# A minibinder interface on a putative HD phosphohydrolase family protein

A tryptophan on one of the target's helices marked the site, its broad indole ring lying among aliphatic and aromatic side chains. The target was a putative HD phosphohydrolase family protein, and the binder was an 82-residue design with three helices. All structures, and all judgments of whether an edit strengthened, weakened or preserved binding, came from computation rather than measurement.

Target sequence, possibly a single domain: MRQMLAALATRGVLTPALALAVWGHDLVYDPRAADNEARSAEVFGAWLAAQGADPALREQVTALILATRHTDPPHTCEEALLVDADLSILGASTSAFDAYDRAIRQEYAHVPWPLYREGRRRVLEGFLERGILYHTPEFALLDVPARLNLRRALQKLH

Starting binder: ESYIEKKLQLMKKGIQLILKKYNESKKGKLDPIASINSFLEELYEFADEYDSLTSELFKNHFKDKFFSKDFSDFFSSSFFSI

A model of the two together, with the target as the first chain:
Amino acid sequence: MRQMLAALATRGVLTPALALAVWGHDLVYDPRAADNEARSAEVFGAWLAAQGADPALREQVTALILATRHTDPPHTCEEALLVDADLSILGASTSAFDAYDRAIRQEYAHVPWPLYREGRRRVLEGFLERGILYHTPEFALLDVPARLNLRRALQKLH
Amino acid sequence: ESYIEKKLQLMKKGIQLILKKYNESKKGKLDPIASINSFLEELYEFADEYDSLTSELFKNHFKDKFFSKDFSDFFSSSFFSI
């Protein structure tokens, strides 16, 4: 959450709608579920309504949360910014990325190494196979650092 | 006092803070980006605490999943998506 907010804020593009979407996009988290983003959008939309958010803001935030599914190309500039902010940790400094990568392994510490290695390899290779990793000019400078970080993480999976 | 209850309380505080500032900027016809930037440090404090609680909840969930040995759940896109 903090990392995404800072990525948008330091680039001068953090809006109230984007800040709300960052807060709500990870609300429902079940690693077994395929509909976490849709569930998060539904629950968070109801919370916004209860807090008195106007209908236009609620619709905007709901669409932004759904964009974090990464199933379709982003349809708006705000969606593209949020999608890029979601992946911005990949292009962080070597030390920040390596800390993130260690944290992922620790969270999966109970998974046998062969299973972790294979699953993690598929995810990291999936990012490297993308022709476009970042959609916006604001995040474009992260492409090279992100690909270097991804390759380094893959090498550690040997 | 569970980690889940604490996360929900921080979520509520974050939403209320953002909406308050949004409504103030709307009345004053202020730039929405400038409005958010005026309270970034407070928003970051809530986000840092939220992230810490998310990490603790995540550990407990995967302990149960590993114990079940359900390999297909390990490859769930919702887990390895960013």
């Amino acid at each position: 959450m903090r990392q995404m907010l800072a990525a948008l804020a330091t680039r001068g593009v953090l809006t109230p709608a984007l800040a709300l979407a960052v807060w709500g996009h990870d609300l429902v988290y079940d690693p077994r579920a395929a509909d976490n983003e849709a569930r998060s959008a539904e629950v968070f939309g109801a919370w916004l309504a209860a807090q008195g958010a106007d209908p236009a803001l609620r619709e905007q935030v709901t669409a932004l949360i759904l964009a974090t599914r990464h199933t379709d190309p982003p349809h708006t500039c705000e969606e593209a910014l949020l999608v890029d902010a979601d992946l911005s940790i990949l292009g962080a400094s070597t030390s920040a990325f390596d800390a993130y990568d260690r944290a992922i392994r620790q969270e999966y510490a109970h998974v046998p190494w062969p299973l972790y290695r294979e699953g993690r390899r598929r995810v990291l290779e999936g990012f490297l196979e993308r022709g476009i990793l970042y959609h916006t000019p604001e995040f474009a400078l992260l492409d090279v650092p992100a690909r270097l970080n991804l390759r380094r993480a893959l090498q550690k999976l040997h | 006092e569970s980690y889940i209850e604490k996360k929900l309380q921080l979520m509520k505080k974050g939403i209320q803070l953002i909406l308050k500032k949004y409504n103030e900027s709307k009345k004053g016809k202020l730039d929405p980006i400038a409005s958010i930037n005026s309270f970034l440090e407070e928003l970051y404090e809530f986000a840092d605490e939220y992230d810490s609680l998310t990490s603790e909840l995540f550990k407990n969930h995967f302990k149960d999943k590993f114990f079940s040995k359900d390999f297909s759940d390990f490859f769930s896109s919702s887990f390895f998506s960013i």

Each variant was made from the working design, the best one up to that point. Edited residues always belong to the binder, and the partners they touch belong to the target.

## The tryptophan pair and the faces of helices 2 and 3

Met11Tyr replaced a helix 1 methionine that lay against target Trp23, Leu27, Phe44 and Trp47. Computed binding went down sharply. The tyrosine kept these neighbours and added hydrogen bonds to Trp23 and Leu27, but the binder shifted. A rigid ring probably fitted this hydrophobic patch less easily than a flexible chain.

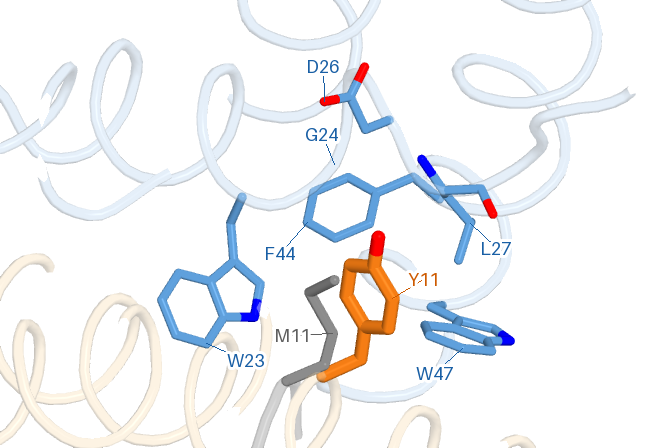
Met11Tyr near target Trp23, Leu27, Phe44 and Trp47, with the old side chain gray, the new one orange and target residues blue. Each close-up shows one of several predicted models, with close polar atoms joined by dashes; the description keeps to bonds found in a majority of the models.

In Tyr44Leu/Ser76Tyr/Phe79Leu/Ile82His, the original Tyr44 touched target Arg2, Leu5 and Ala6, Ser76 bonded to the Pro31 backbone, Phe79 met Pro31 and Tyr108, and Ile82 met Leu87 and Phe127. The variant ranked about level with the working design and was set aside. In a shifted pose, Leu44 kept its partners while the other three lost theirs, suggesting that those C-terminal contacts were dispensable.

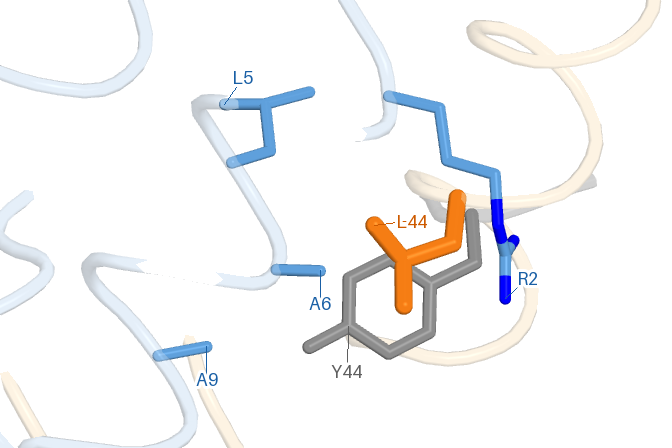
Tyr44Leu beside target Arg2, Leu5 and Ala6.

Asn37Met altered a helix 2 residue that grazed target Ala9. Computed binding hardly moved, and the edit was dropped. Methionine made fuller contact with Ala9, but covering a methyl group presumably offered little.

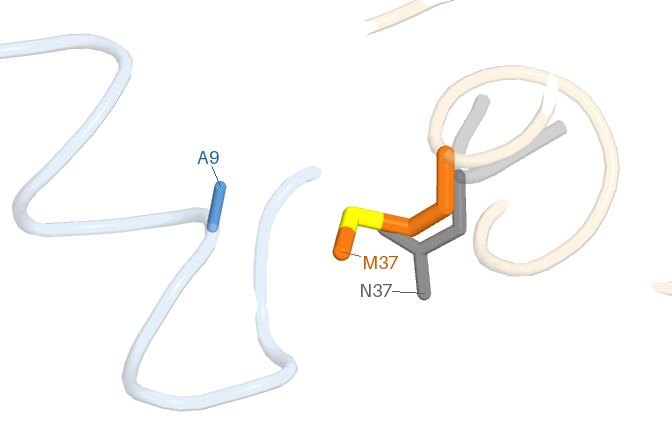
Asn37Met beside target Ala9.

Lys63Asn/Lys65Leu/Ser68Glu/Phe80Ile replaced lysines skimming target His110 and Pro31/Arg32, respectively, an unengaged serine, and a phenylalanine resting on Tyr108, Arg120 and Val123. The variant scored about the same and was not retained. The binder moved, Asn63 hydrogen-bonded to His110, and Ile80 only brushed Asp86. Gains and losses may have cancelled.

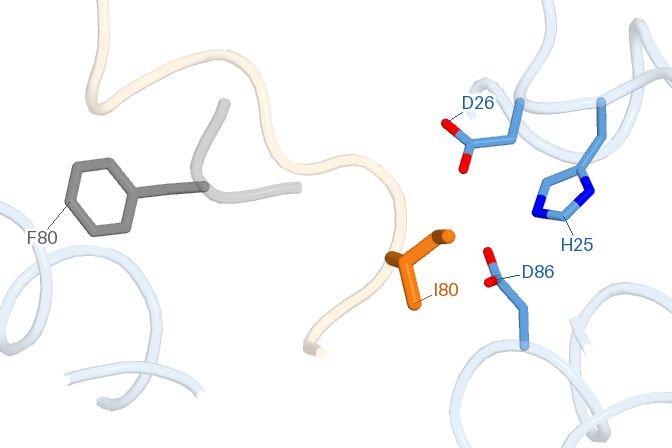
Phe80Ile with target His25, Asp26 and Asp86, the old binder overlaid on the new pose.

Phe58Val shortened a helix 2 side chain that contacted target Tyr29, Glu107 and Tyr108. It outperformed the starting binder in silico and became the working design. Valine still met Glu107 and Tyr108, while binder Ser55 gained a hydrogen bond to Glu107, and binder Phe62 and Phe67 reached Val111 and His110, respectively. Removing the ring may have let its neighbours settle closer to the target.

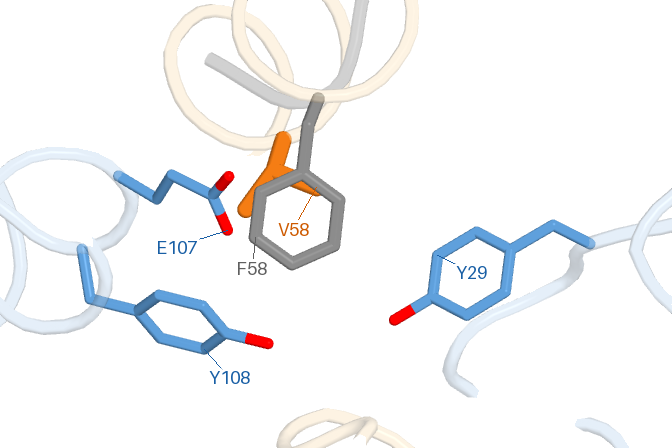
Phe58Val among target Tyr29, Glu107 and Tyr108.

Ile15Ala/Phe74Leu/Ser76Tyr/Ser77Arg trimmed a helix 1 isoleucine lying on target Phe44 and Trp47. In helix 3, Phe74 had grazed Pro31, Ser76 had by now come near Arg122, and Ser77 lacked a stable partner. This variant ranked higher, and all four edits were carried forward. Ala15 kept both aromatic partners and Tyr76 lay across Glu118, Gly119 and Arg122, while Leu74 and Arg77 made no lasting contact. Reduced crowding or the added tyrosine surface could have helped, but neither was tested alone.

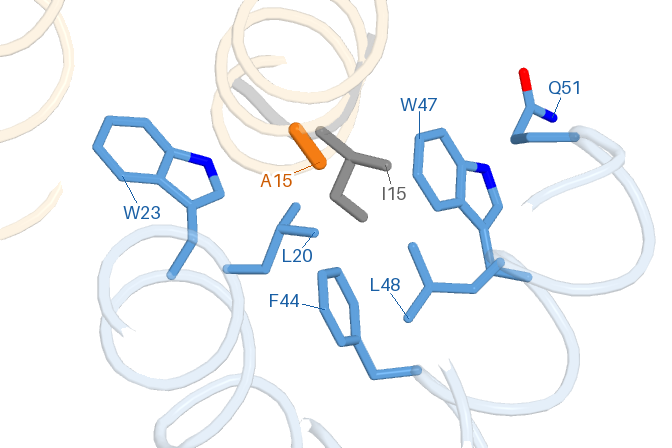
Ile15Ala facing target Trp23, Phe44 and Trp47.

## The target's N-terminal surface and the binder's tail

Leu40Phe/Lys63Leu/Ser78Asp/Phe80Val changed residues that touched, in order, target Ala9, His110, the Pro31 backbone, and the Tyr116/Gly119/Arg120/Val123 surface. The variant scored far below the working design. Phe40 spread onto Leu5 and Leu14, the other three lost their partners, and the pose changed. Binder Tyr44 also left Leu5 and Ala6, so the new ring may have displaced it, although the four edits could not be separated.

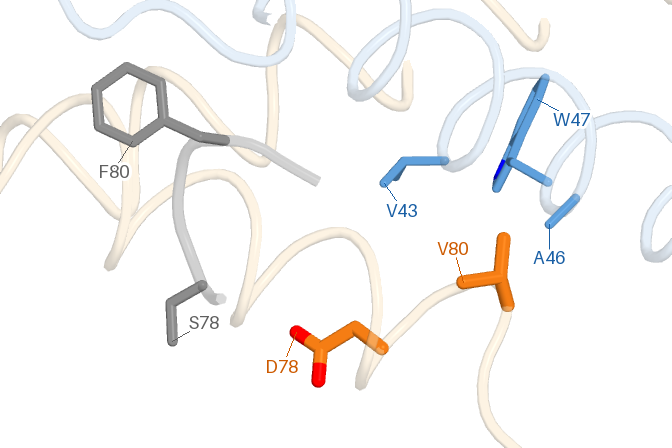
Phe80Val and Ser78Asp with target Val43, Ala46 and Trp47, the old binder overlaid on the new pose.

Before Lys26Phe/Pro32Gly/Phe67Leu/Ile82Arg, Lys26 formed a salt bridge with target Asp54, Pro32 sat on Pro16, Phe67 covered His110 to Pro112 and Leu115, and Ile82 touched Phe127. Computed binding fell steeply. All those contacts disappeared, and Arg82 instead bonded to Met1 and paired with Glu107. The new polar interactions apparently could not offset such widespread losses.

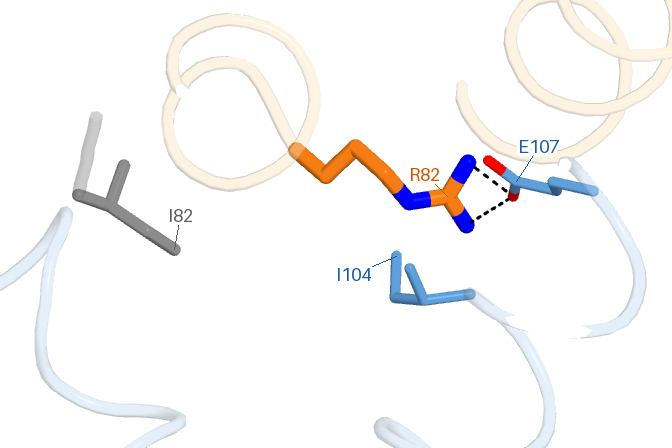
Ile82Arg with target Ile104 and Glu107, the old binder overlaid on the new pose.

Ile36Leu/Leu40Phe reshaped helix 2 where Ile36 met target Leu14 and Pro16 and Leu40 met Ala9. The pair underperformed in silico. Phe40 added Leu14, but Leu36 disengaged, and binder Pro32 and Ile33 lost their contacts with the same target loop. Both variants carrying Phe40 thus shed nearby packing, consistent with the ring propping the helix away.

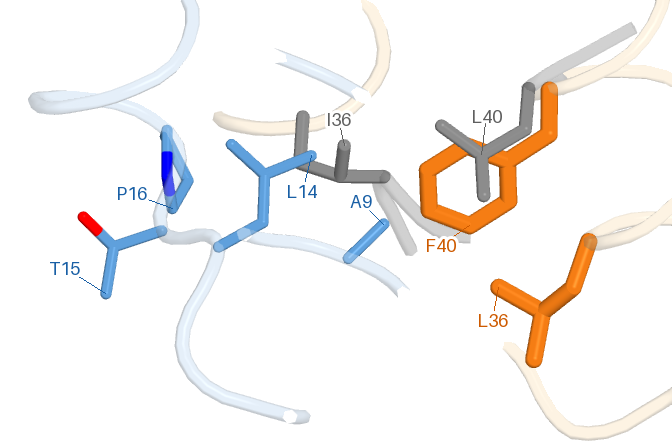
Leu40Phe and Ile36Leu opposite target Ala9, Leu14 and Pro16.

Ser81His enlarged a helix 3 residue that had no consistent partner. The ranking was essentially unchanged, so serine stayed. Histidine touched target Tyr29 and hydrogen-bonded to Glu37, but a bond so near the chain end may scarcely have repaid the cost of displacing water.

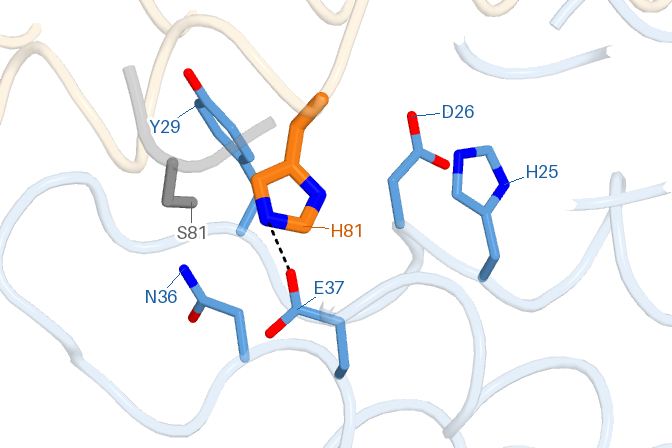
Ser81His with target Tyr29 and Glu37, the old binder overlaid on the new pose.

Tyr44Leu/Val58Thr/His61Asp/Phe75Ile edited the respective contacts with target Arg2/Leu5/Ala6, Tyr29/Glu107/Tyr108, Pro31 and Tyr108/Val111. The variant ranked lower. In the altered pose, Leu44 lost Ala6, Thr58 touched Gln106 and Glu107, and Asp61 and Ile75 came away. Since Leu44 had been tolerated earlier, lost packing around target Tyr108 seemed the likelier cause.

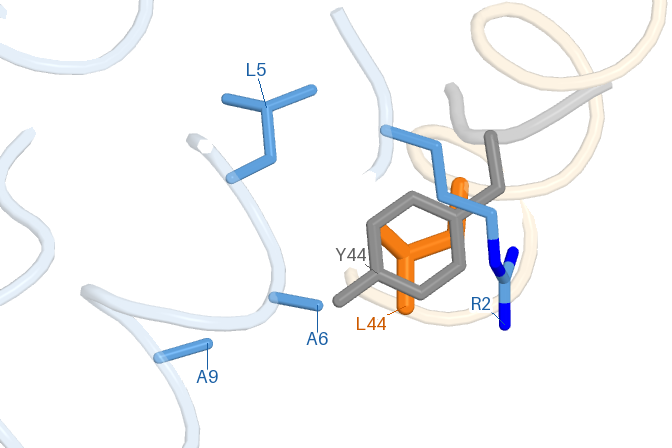
Tyr44Leu with target Arg2, Leu5, Ala6 and Ala9.

## Around target Trp23 and Trp47, and along binder helix 3

Lys7Leu/Phe46Trp/Tyr50Asn/Phe79Ile spanned all three helices. Lys7 had skimmed target Asp26 and Tyr29, Phe46 lay on Trp23, Tyr50 engaged Met1 and the Asp26 backbone, and Phe79 met Tyr29, Pro31 and Tyr108. The variant underperformed severely in silico. It could not be placed reliably on the target, leaving no contacts to explain the result.

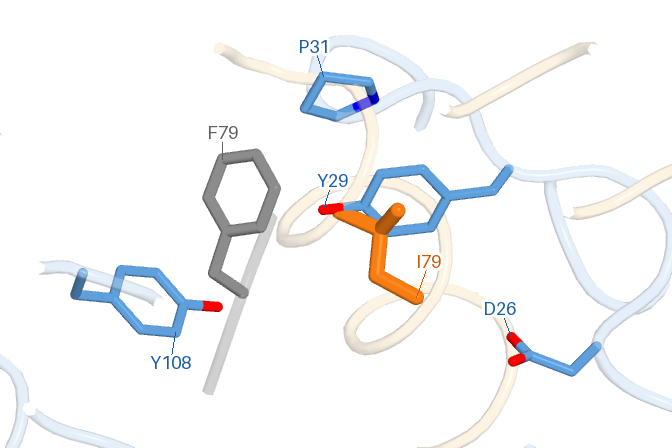
Phe79Ile with target Tyr29, Pro31 and Tyr108, the variant overlaid on the earlier design's pose.

Lys12Met/Gln16Val/Tyr76Asn/Phe80Glu replaced two helix 1 residues resting on target Trp47 and two helix 3 aromatics covering the target helix around Gly119. Computed binding went down. Met12 and Val16 still touched Trp47, but the binder shifted, Asn76 lost contact, and Glu80 lay near target Glu37. Charge repulsion and lost aromatic packing were both plausible contributors.

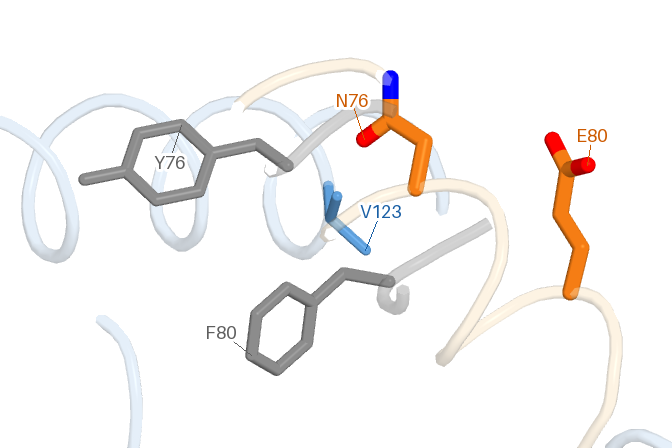
Phe80Glu and Tyr76Asn with target Val123, the old binder overlaid on the new pose.

Lys7Arg/Val58Lys/Tyr76Phe/Phe80Ser changed the same two aromatics, together with the lysine near target Asp26 and Tyr29 and the valine on Tyr29, Glu107 and Tyr108. It scored on a par with the working design and was not adopted. Arg7 formed a salt bridge with Asp26, Lys58 retained Tyr29 and Glu107, Phe76 kept the tyrosine's partners, and Ser80 disengaged. Neither the hydroxyl at 76 nor the ring at 80 appeared essential, though the new bridge may have masked a cost.

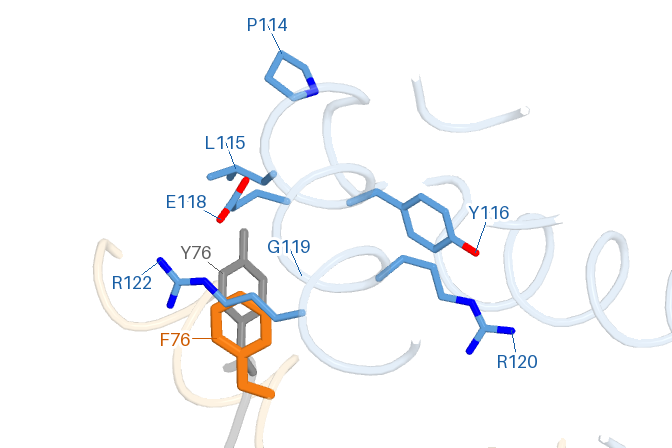
Tyr76Phe over target Glu118, Gly119 and Arg122.

Gly14Ala/Ser25Ala affected helix 1, where Gly14 only brushed target Trp23 and Ser25 had no stable partner. Computed binding went up, and this variant became the working design. Ala14 rested against the indole, while Ala25 remained free. Binder Tyr50 also reached Trp23 as Ile18 left it, and binder Gln16 hydrogen-bonded to Gln51. The added methyl may have filled a small gap, and either alanine could have stabilized the helix.

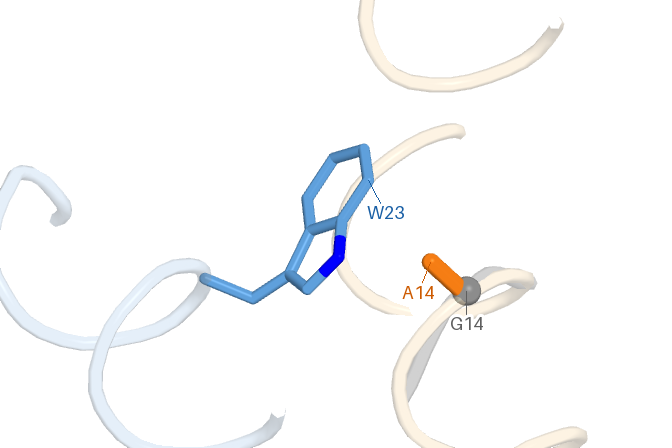
Gly14Ala beside target Trp23.

Asp73Leu removed a helix 3 charge in marginal contact with target Arg122. The variant ranked about equal, and aspartate was kept. Leucine merely grazed Asp30, probably burying too little surface to matter.

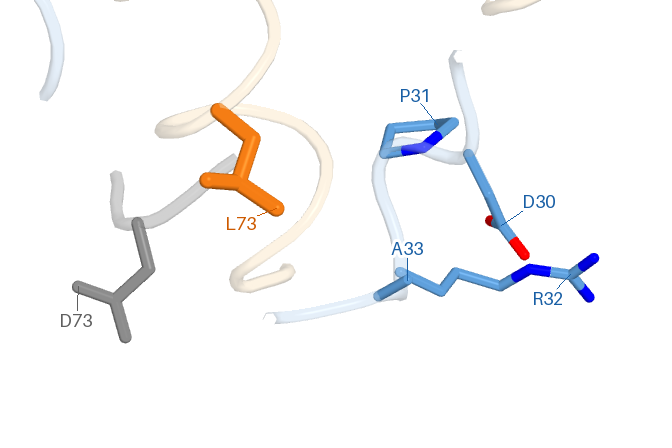
Asp73Leu with target Asp30 to Ala33, the old binder overlaid on the new pose.

In Leu10Ser/Gln16Ser/Tyr22Met/Arg77Lys, the original Leu10 skimmed target Trp23, Gln16 engaged Trp47 and Gln51, and Tyr22 touched Pro16 and Leu57 while bonding to Asp54. Arg77 had by this stage formed hydrogen bonds with Tyr29, Pro31 and Ala33. The variant ranked far lower. Ser10 bonded to Trp23 and Met22 preserved the nonpolar contacts, but the hydrogen bonds at 16, 22 and 77 vanished, as did binder Lys26's salt bridge in the shifted pose. Together, these polar links may have held the binder in register.

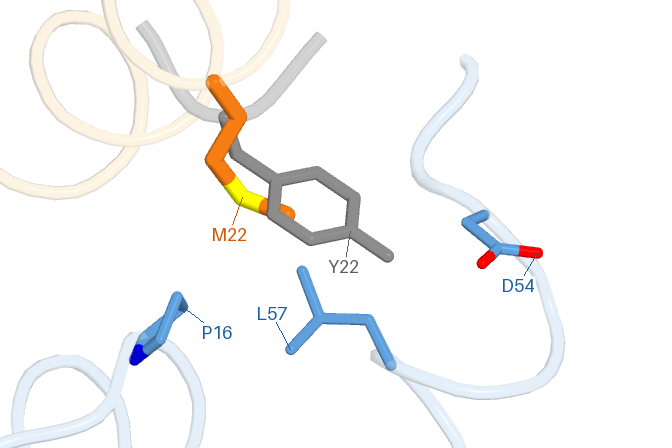
Tyr22Met among target Pro16, Asp54 and Leu57.

## The interface as a whole

The best design carried Gly14Ala/Ile15Ala/Ser25Ala/Phe58Val/Phe74Leu/Ser76Tyr/Ser77Arg. It scored far above the starting binder, and its interface was predicted with confidence.

Final binder: ESYIEKKLQLMKKAAQLILKKYNEAKKGKLDPIASINSFLEELYEFADEYDSLTSELVKNHFKDKFFSKDFSDLFYRSFFSI

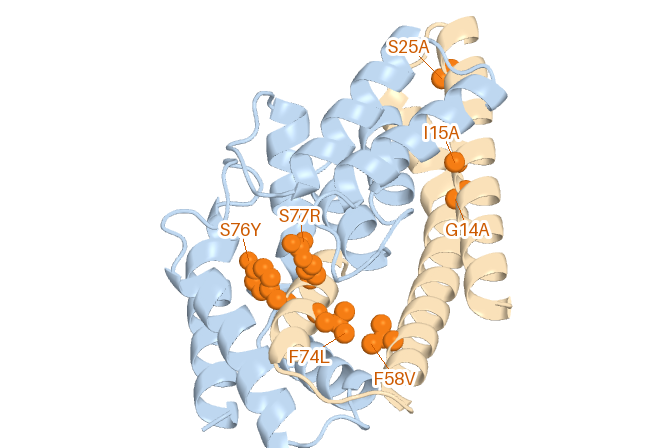
The final complex, with the target pale blue, the binder pale orange and side chains that differ from the start as orange spheres.

The predictions favored a close hydrophobic fit without excess bulk. On binder helix 1, this meant flexible Met11 and small Ala14 and Ala15 against the patch formed by target Trp23, Phe44 and Trp47, although both alanines arrived with other edits. Polar side chains bordered this core, with binder Gln16 bonding to Gln51, and binder Tyr22 and Lys26 to Asp54.

On helix 2, the favored designs kept nonpolar Pro32, Ile33, Ile36 and Leu40 along target Ala9 to Pro16, aromatic Phe46 and Tyr50 on Trp23, and acidic Asp48 and Asp51 at the target's N terminus. Compact Val58, facing Glu107 and Tyr108, was the only gain isolated to a single edit. Helix 3 changed partners readily, giving only tentative support for an aromatic at 76 and arginine at 77.

The predictions argued against tyrosine at binder position 11 and, from combined edits, against phenylalanine at 40, an acid near target Glu37, and removing several established contacts at once. Extra contacts at binder positions 37 and 81 brought no clear computed benefit.